An aspartate on a helical face of ClpS, the ATP-dependent Clp protease adapter protein of Candidatus Pelagibacterales, marks the site addressed here by a 120-residue nanobody. Every structure and binding outcome described below is computed rather than measured.

Target sequence: MNNSFRFETNFNNPILYEVIFLNDQVTTIEFIIRVLKHIFNKEHKHALKLTRKIHEEGYGVVGSYIYEIAGQKELETSLMARDENFPLRVVIKIK

Starting nanobody: QVQLVETGGGLVQAGGSLRLSCAASGNISSINVMGWFRQAPGKQRELVAAISRGGSTAYADSVKGRFTISRDNTKGSVYLQMNSLKPEDTAVYYCAAIESGGYLSDLVYWGRGTQVTVSS

This is the structural model for those sequences.
């Protein structure tokens, strides 16, 4: 085993970022469910539960990913929302 | 598979303009978002601009008002008009395409990059 080439980072504890949807008065439940299923690969029942949580609590964590992936999903979601004239806010927070 | 080919980079004086082009080919039906990232020596790759198939855009704060992204959905091309260039814009510029719902390594396709150098 060649220990001189081991990385100093802990591969068992990657830094993860939460992708968070913020509730608003315009973005439809149908749109949220569609995004959760298509972009975040949630099954329908899970997407319904998350959508309810976002509406009831004002926000919801919809996934956790490494930085680059969280950013890509936030970008895609935000642009999809704007294409349909929804003001959905998506934020990323270190977990 | 999606292939991305960038053109239009080069050397330009500060205050000048360049137009970057990116052609996408292959199985592009699942690609909604295309855009440009850049990487300067010793820095992390950063988003410059992105555009959806529907035309919505996002820009890095550092380029707002100076750069304009556009897209020709019939040609599968995306463009970056860069005006009022500054030495800080010097970087390799990469075209990117985001595939919805894929694995980590399959979420983003990258071009080979094109060098933009802004001299003072």
């Amino acid at each position: 085993m060649n220990n001189s080439f081991r990385f100093e980072t802990n591969f068992n504890n990657p830094i993860l970022y939460e992708v968070i949807f913020l509730n608003d008065q315009v973005t439809t439940i149908e749109f949220i469910i569609r995004v959760l299923k298509h972009i975040f690969n949630k099954e329908h029942k899970h997407a319904l539960k998350l959508t309810r949580k976002i509406h009831e609590e004002g926000y919801g964590v919809v996934g956790s990913y490494i930085y680059e992936i969280a950013g890509q999903k936030e970008l895609e979601t935000s642009l999809m929302a704007r294409d349909e004239n929804f003001p959905l806010r998506v934020v990323i927070k270190i977990k | 598979q999606v292939q991305l080919v960038e053109t239009g980079g080069g050397l330009v004086q500060a205050g000048g303009s360049l137009r970057l082009s990116c052609a996408a080919s292959g199985n592009i039906s699942s690609i909604n978002v295309m855009g440009w990232f850049r990487q300067a020596p010793g820095k992390q790759r950063e988003l410059v601009a992105a555009i959806s198939r529907g035309g919505s855009t996002a820009y890095a704060d550092s380029v707002k008002g100076r750069f304009t992204i556009s897209r020709d959905n019939t040609k599968g091309s995306v463009y970056l008009q860069m005006n009022s260039l500054k030495p800080e814009d010097t970087a390799v510029y990469y075209c990117a395409a985001i595939e919805s719902g894929g694995y980590l390594s399959d979420l983003v396709y990258w071009g080979r990059g094109t060098q933009v150098t802004v001299s003072s």

Numbering is sequential along each chain, with no antibody scheme. The aspartate is target D83, which hydrogen-bonds to binder S52 and S56 in CDR2. Those serines and binder V33 rest against target L79, while binder L47 and A50 cover target L75. Binder V33 and S100 meet target E76, and binder L104 and V108 reach target I69 and Q72, respectively.

Each step mutates the reference, meaning the best nanobody so far.

What does V33N/G54H, spanning CDR1 and CDR2, do to the starting design?

Result: It is predicted to bind far more weakly. Binder V33 lies against target E76 and L79, and binder G54 grazes target D83. The variant cannot be placed with confidence, so its contacts are unknown. Losing a nonpolar side chain or crowding the loop could each be responsible.

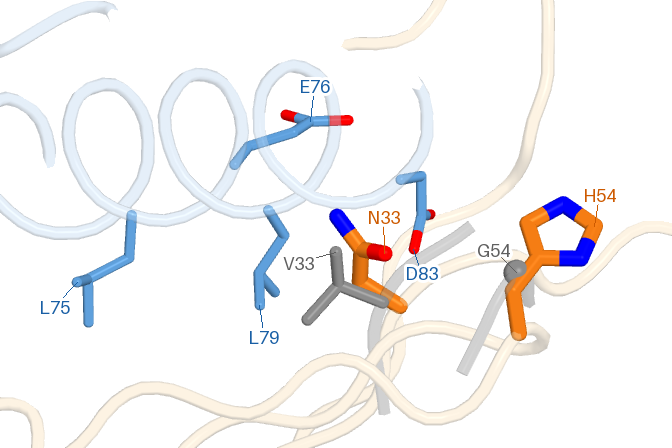
V33N/G54H near target L75, E76, L79 and D83, with old side chains gray, new ones orange and target residues blue. Only one of the repeated predictions is pictured each time, with dashes for its possible hydrogen bonds; the description keeps to bonds found in a majority of the models.

How does L107Q in CDR3 fare?

Result: It comes out ahead in the prediction and becomes the reference. The leucine only brushes target I69, Q72 and K73, and the glutamine finds no lasting partner. However, binder D106 gains a salt bridge to target K73, so the benefit may be indirect, through how the loop settles.

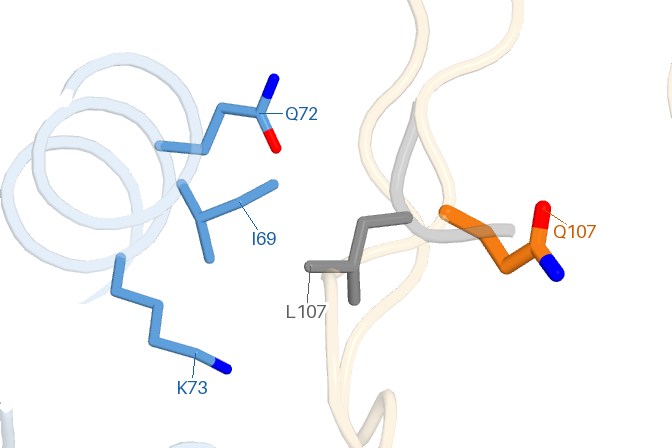
L107Q beside target I69, Q72 and K73.

What follows from A58R in CDR2?

Result: It is predicted to boost binding greatly and is carried forward. Alanine scarcely reaches target L75 and L79, whereas arginine lies along L75 and forms a salt bridge with target E74. Its long hydrocarbon stem and positive tip appear well suited to a leucine with an acidic neighbor.

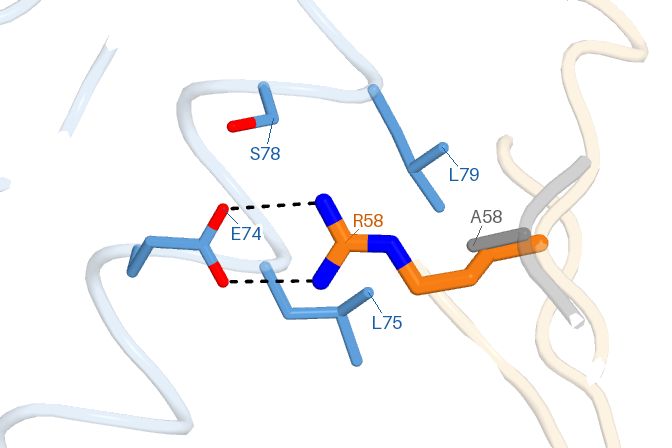
A58R with target E74, L75, S78 and L79.

Does G55H in CDR2 change the picture?

Result: It performs about the same in silico and is not kept. Histidine, like glycine, makes only glancing contact with target D83, so the ring seems to be accommodated without adding anything.

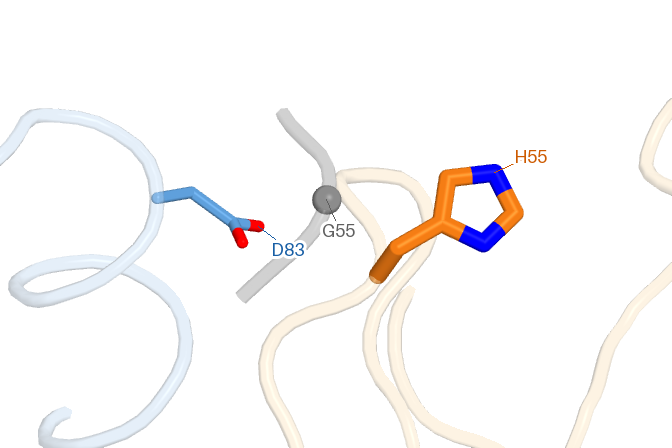
G55H next to target D83.

What is the effect of G54N/T57S, both in CDR2?

Result: The pair is expected to hurt, and the reference stands. Binder G54 hydrogen-bonds through its backbone to target D83, while asparagine merely rests against that residue. Binder position 57 grazes target L79 either way, and binder S52 loses its packing there. A disturbed loop is plausible, though neither mutation is tested alone.

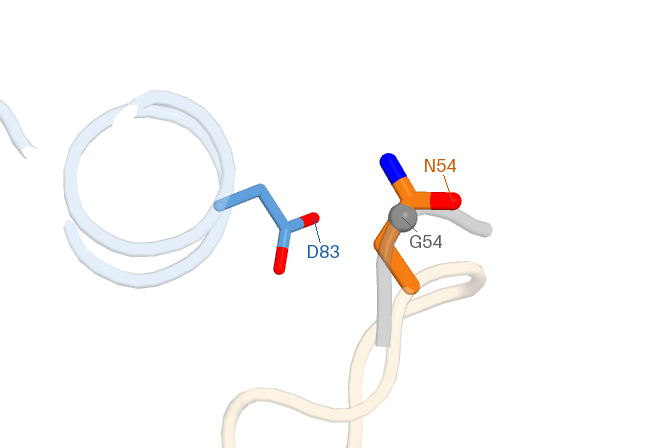
G54N next to target D83.

How does S100V/Q107L in CDR3 compare with the reference?

Result: It underperforms in silico. In the current reference, binder S100 hydrogen-bonds to target E76, and binder Q107 now does so to target K73. Neither nonpolar replacement can keep such a bond. The nanobody also shifts, and its L47 comes off target L75. The cost cannot be divided between the mutations.

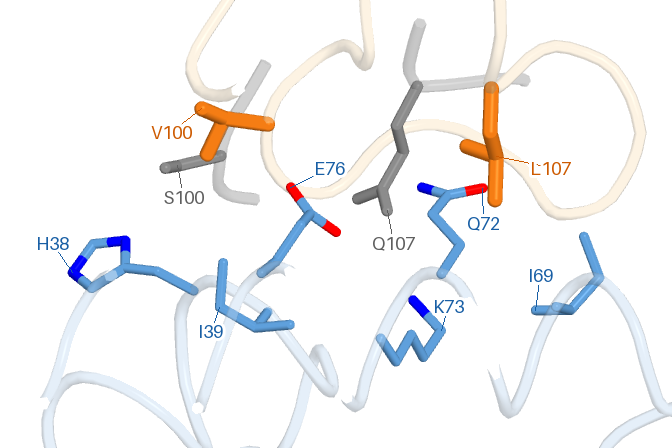
S100V/Q107L among target H38, I39, I69, Q72, K73 and E76.

What happens with R58V in CDR2?

Result: It falls far behind in the prediction. Valine leans on target L79 but gives up the salt bridge to target E74 and the packing on L75. Binder T57 gains a backbone hydrogen bond to target R82, while binder S52 loses its packing against L79. A short nonpolar side chain apparently cannot replace arginine's reach and charge.

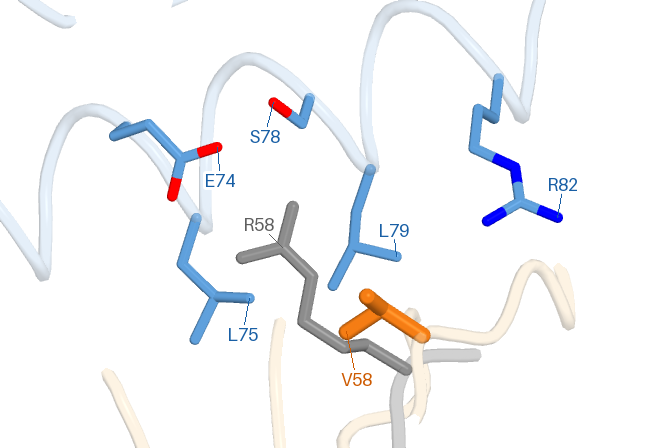
R58V with target E74, L75, S78, L79 and R82.

Where does N32K/G101Y, in CDR1 and CDR3, leave the design?

Result: The pair is predicted to diminish binding and is dropped. Binder N32 skims target E76 and M80, and lysine skims only E76. Binder G101 shares a backbone-to-backbone hydrogen bond with target H38, which gives way to a faint tyrosine contact with target N41. That loss may matter, but so may the lysine.

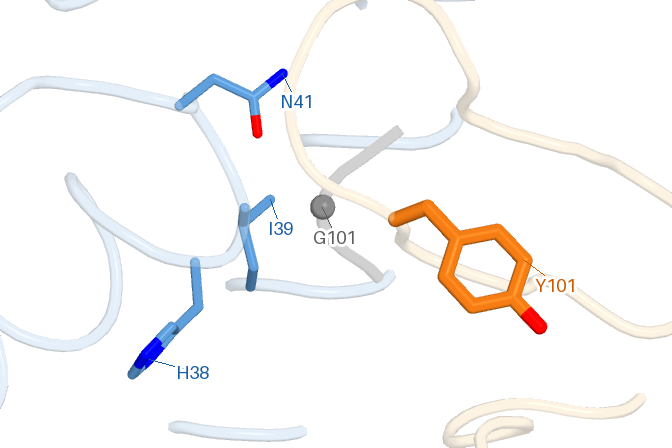
G101Y near target H38, I39 and N41.

What does I98M/E99L do in CDR3?

Result: It outperforms the reference in silico and takes its place. Binder I98 hardly reaches target Q72, L75 and E76, but the longer, flexible methionine settles against them. Binder position 99 stays peripheral, although leucine removes a negative charge near target E76, and binder N32 gains a hydrogen bond to E76. This step alone cannot apportion the credit.

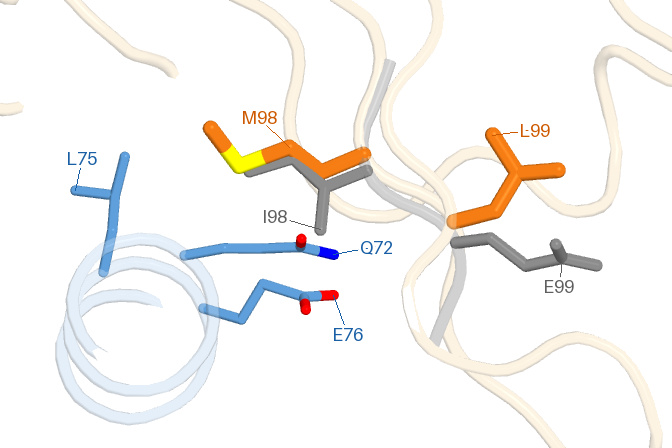
I98M/E99L beside target Q72, L75 and E76.

How does the new reference respond to R58Q in CDR2?

Result: The variant is predicted to bind much more weakly. Glutamine keeps the packing on target L75 and hydrogen-bonds to target R82. Further hydrogen bonds link the backbones of binder T57 and S100 to target R82 and E76, respectively, and binder W110 to target E68. These gains seem unable to offset the missing salt bridge to target E74.

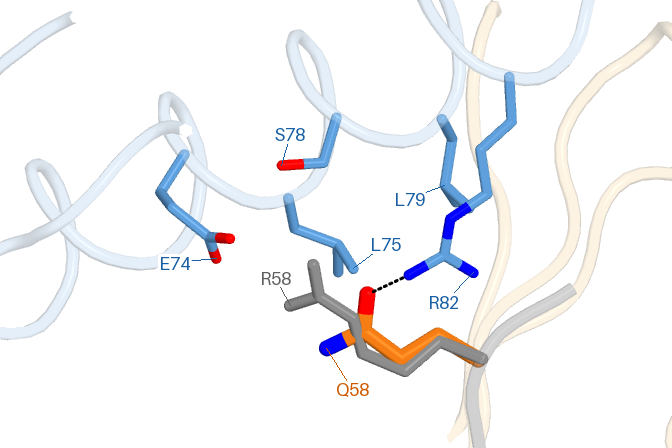
R58Q with target E74, L75, S78, L79 and R82.

What about R58A, which restores the starting residue?

Result: It is expected to hurt badly, so arginine stays. Alanine loses the salt bridge to target E74 and only brushes target L75 and L79. The arginine's predicted advantage thus persists alongside the newer CDR3 mutations.

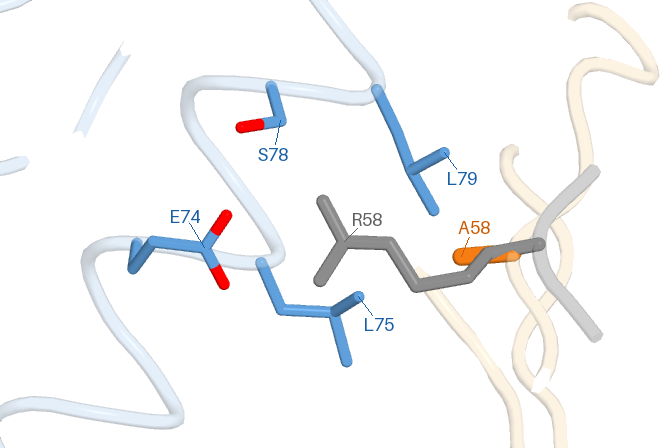
R58A with target E74, L75, S78 and L79.

What comes of S100A in CDR3?

Result: The prediction is about level, and serine is retained. Alanine gives up the hydrogen bond to target E76 and only skims it and target I39, while binder S56 gains packing on target L79. The bond seems either dispensable or easily compensated.

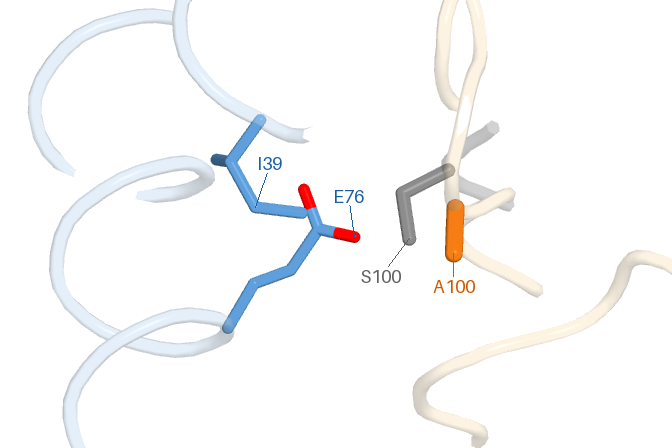
S100A near target I39 and E76.

How does G101Y in CDR3 behave on its own?

Result: It makes little difference in silico and is not adopted. Glycine and tyrosine both just graze target H38. This does not prove that N32K caused the earlier setback, because binder G101 then had a backbone hydrogen bond that the present reference lacks.

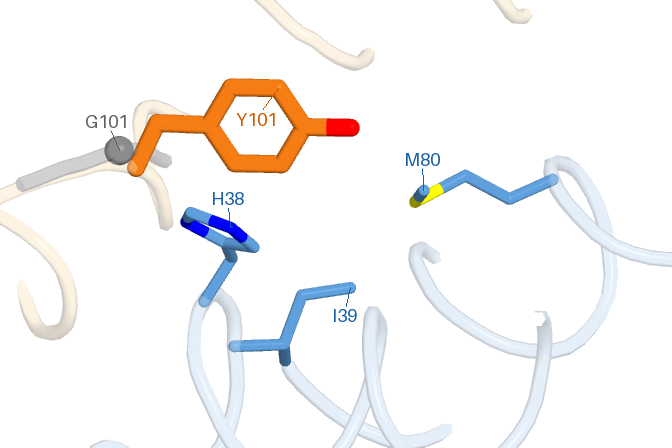
G101Y near target H38, I39 and M80.

What does M98I do in CDR3, with binder L99 left in place?

Result: It comes out behind in the prediction. Isoleucine still presses on target Q72 but loses methionine's close fit to target L75 and E76. This isolates a contribution from binder M98, probably through the reach of its unbranched side chain.

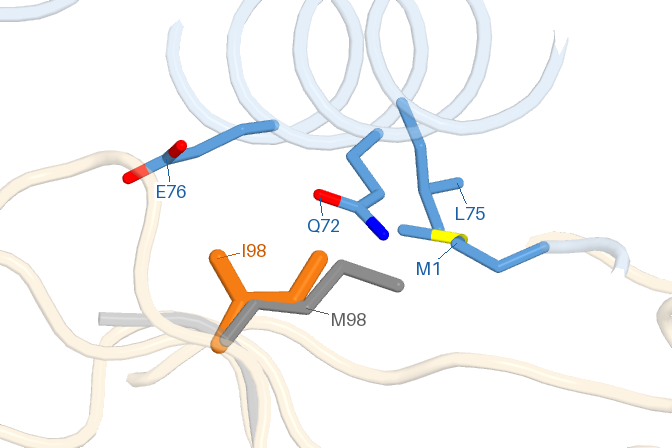
M98I with target M1, Q72, L75 and E76.

How does D106Q in CDR3 turn out?

Result: Predicted binding is essentially unchanged, and the reference stays. The aspartate's salt bridge to target K73 disappears, and glutamine makes no consistent contact in its place. A salt bridge visible in a model can evidently be expendable.

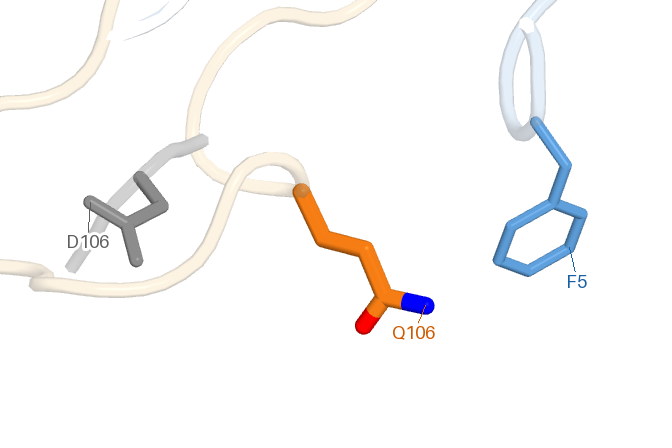
D106Q with target F5, the old binder laid onto the new pose.

What is the outcome of S52R/G101N, in CDR2 and CDR3?

Result: It underperforms severely in silico. Binder S52 sits against target L79 and hydrogen-bonds to target D83, while binder G101 is barely in reach of target H38. No reliable binding arrangement emerges for the variant. Arginine may be too bulky for the serine's place, but the mutations are not separated.

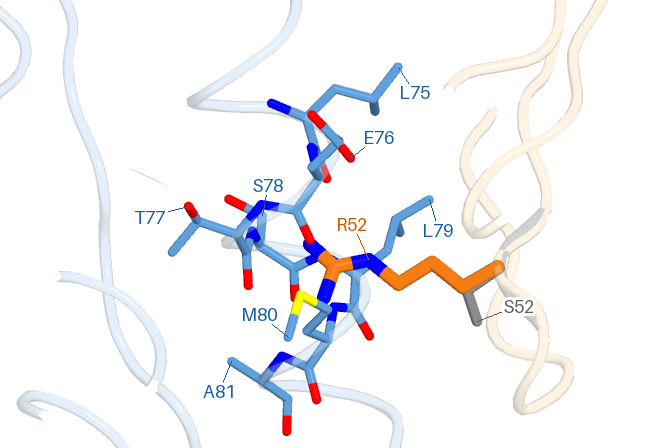
S52R with target L75 through A81, the variant laid onto the earlier design's pose.

What does S56D bring to CDR2?

Result: It is predicted to diminish binding sharply. Binder S56 rests on target R82 and hydrogen-bonds with both the side chain and backbone of target D83. Aspartate packs against both residues but, of those bonds, keeps only the link to the D83 backbone. It also sets negative charge beside negative charge, so repulsion and lost bonding are the likely causes.

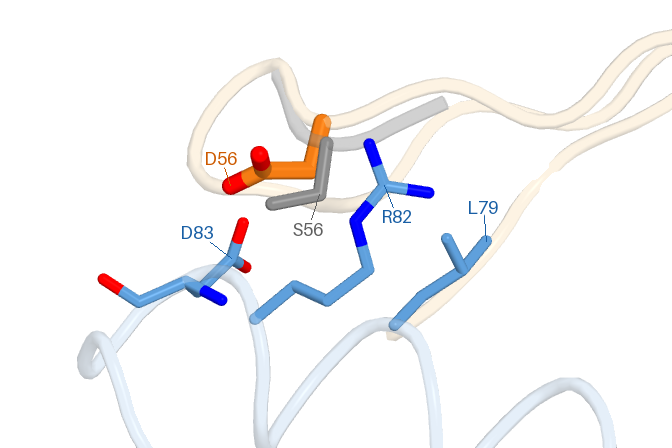
S56D beside target L79, R82 and D83.

How does G55R fare in the same loop?

Result: It roughly ties with the reference in the prediction and is not kept. Arginine, like glycine, only skirts target D83. An opposite charge nearby seems to offer little when no salt bridge forms.

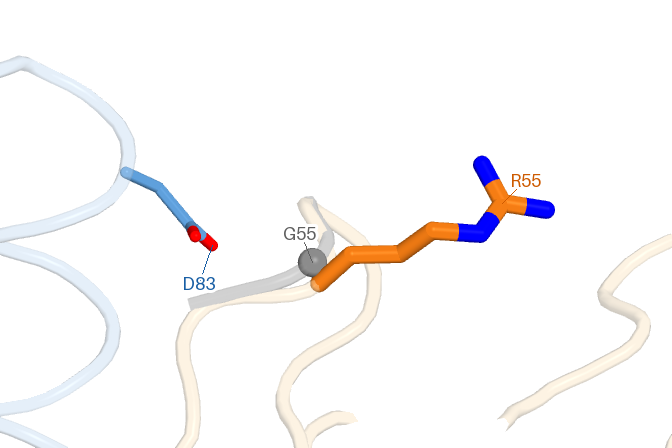
G55R next to target D83.

What happens with D106I in CDR3?

Result: The variant is predicted to bind more weakly and is set aside. Isoleucine trades the salt bridge to target K73 for light contact with target Q72 and K73, and binder M98 loses its packing on target E76. Since glutamine drops the same bridge without penalty, the likelier cause is a branched, nonpolar side chain unsettling the loop.

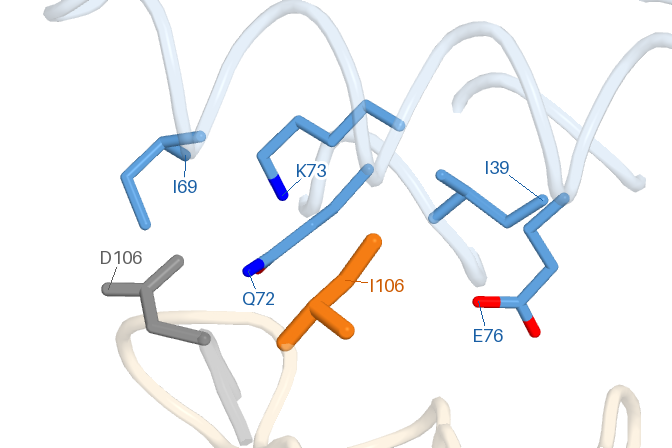
D106I among target I39, I69, Q72, K73 and E76.

The best design overall is A58R/I98M/E99L/L107Q. It comes out far ahead of the start in the prediction, with a confidently modelled interface.

Final nanobody: QVQLVETGGGLVQAGGSLRLSCAASGNISSINVMGWFRQAPGKQRELVAAISRGGSTRYADSVKGRFTISRDNTKGSVYLQMNSLKPEDTAVYYCAAMLSGGYLSDQVYWGRGTQVTVSS

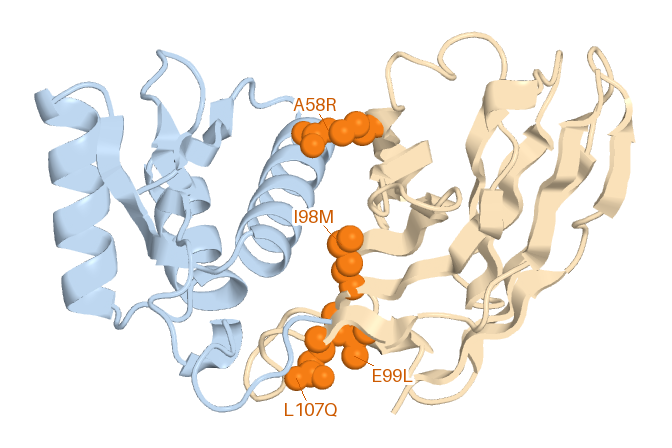
The final complex, with the target pale blue, the binder pale orange and the side chains that differ from the start as orange spheres.

The predictions favor a binder that covers target L75 and L79 while pairing with the acidic residues around them. The clearest preference is arginine at binder position 58, which spans target L75 and E74; alanine, valine and glutamine all fall far short. Methionine is favored over isoleucine at binder position 98, against target Q72, L75 and E76. Around target D83, the models favor small residues that hydrogen-bond: binder S56 and, on the less direct evidence of paired mutations, S52 and G54.

Binder V33, L47, A50 and V108 supply nonpolar packing, and binder N32 bonds to target E76, though none is tested alone. Polar side chains are favored at binder positions 106 and 107, even without a salt bridge, while positions 55, 100 and 101 tolerate the single mutations tried. The predictions argue against negative charge at binder position 56, isoleucine at 106 and loss of the long, positive side chain at 58, and more tentatively against added bulk at 52 or 54.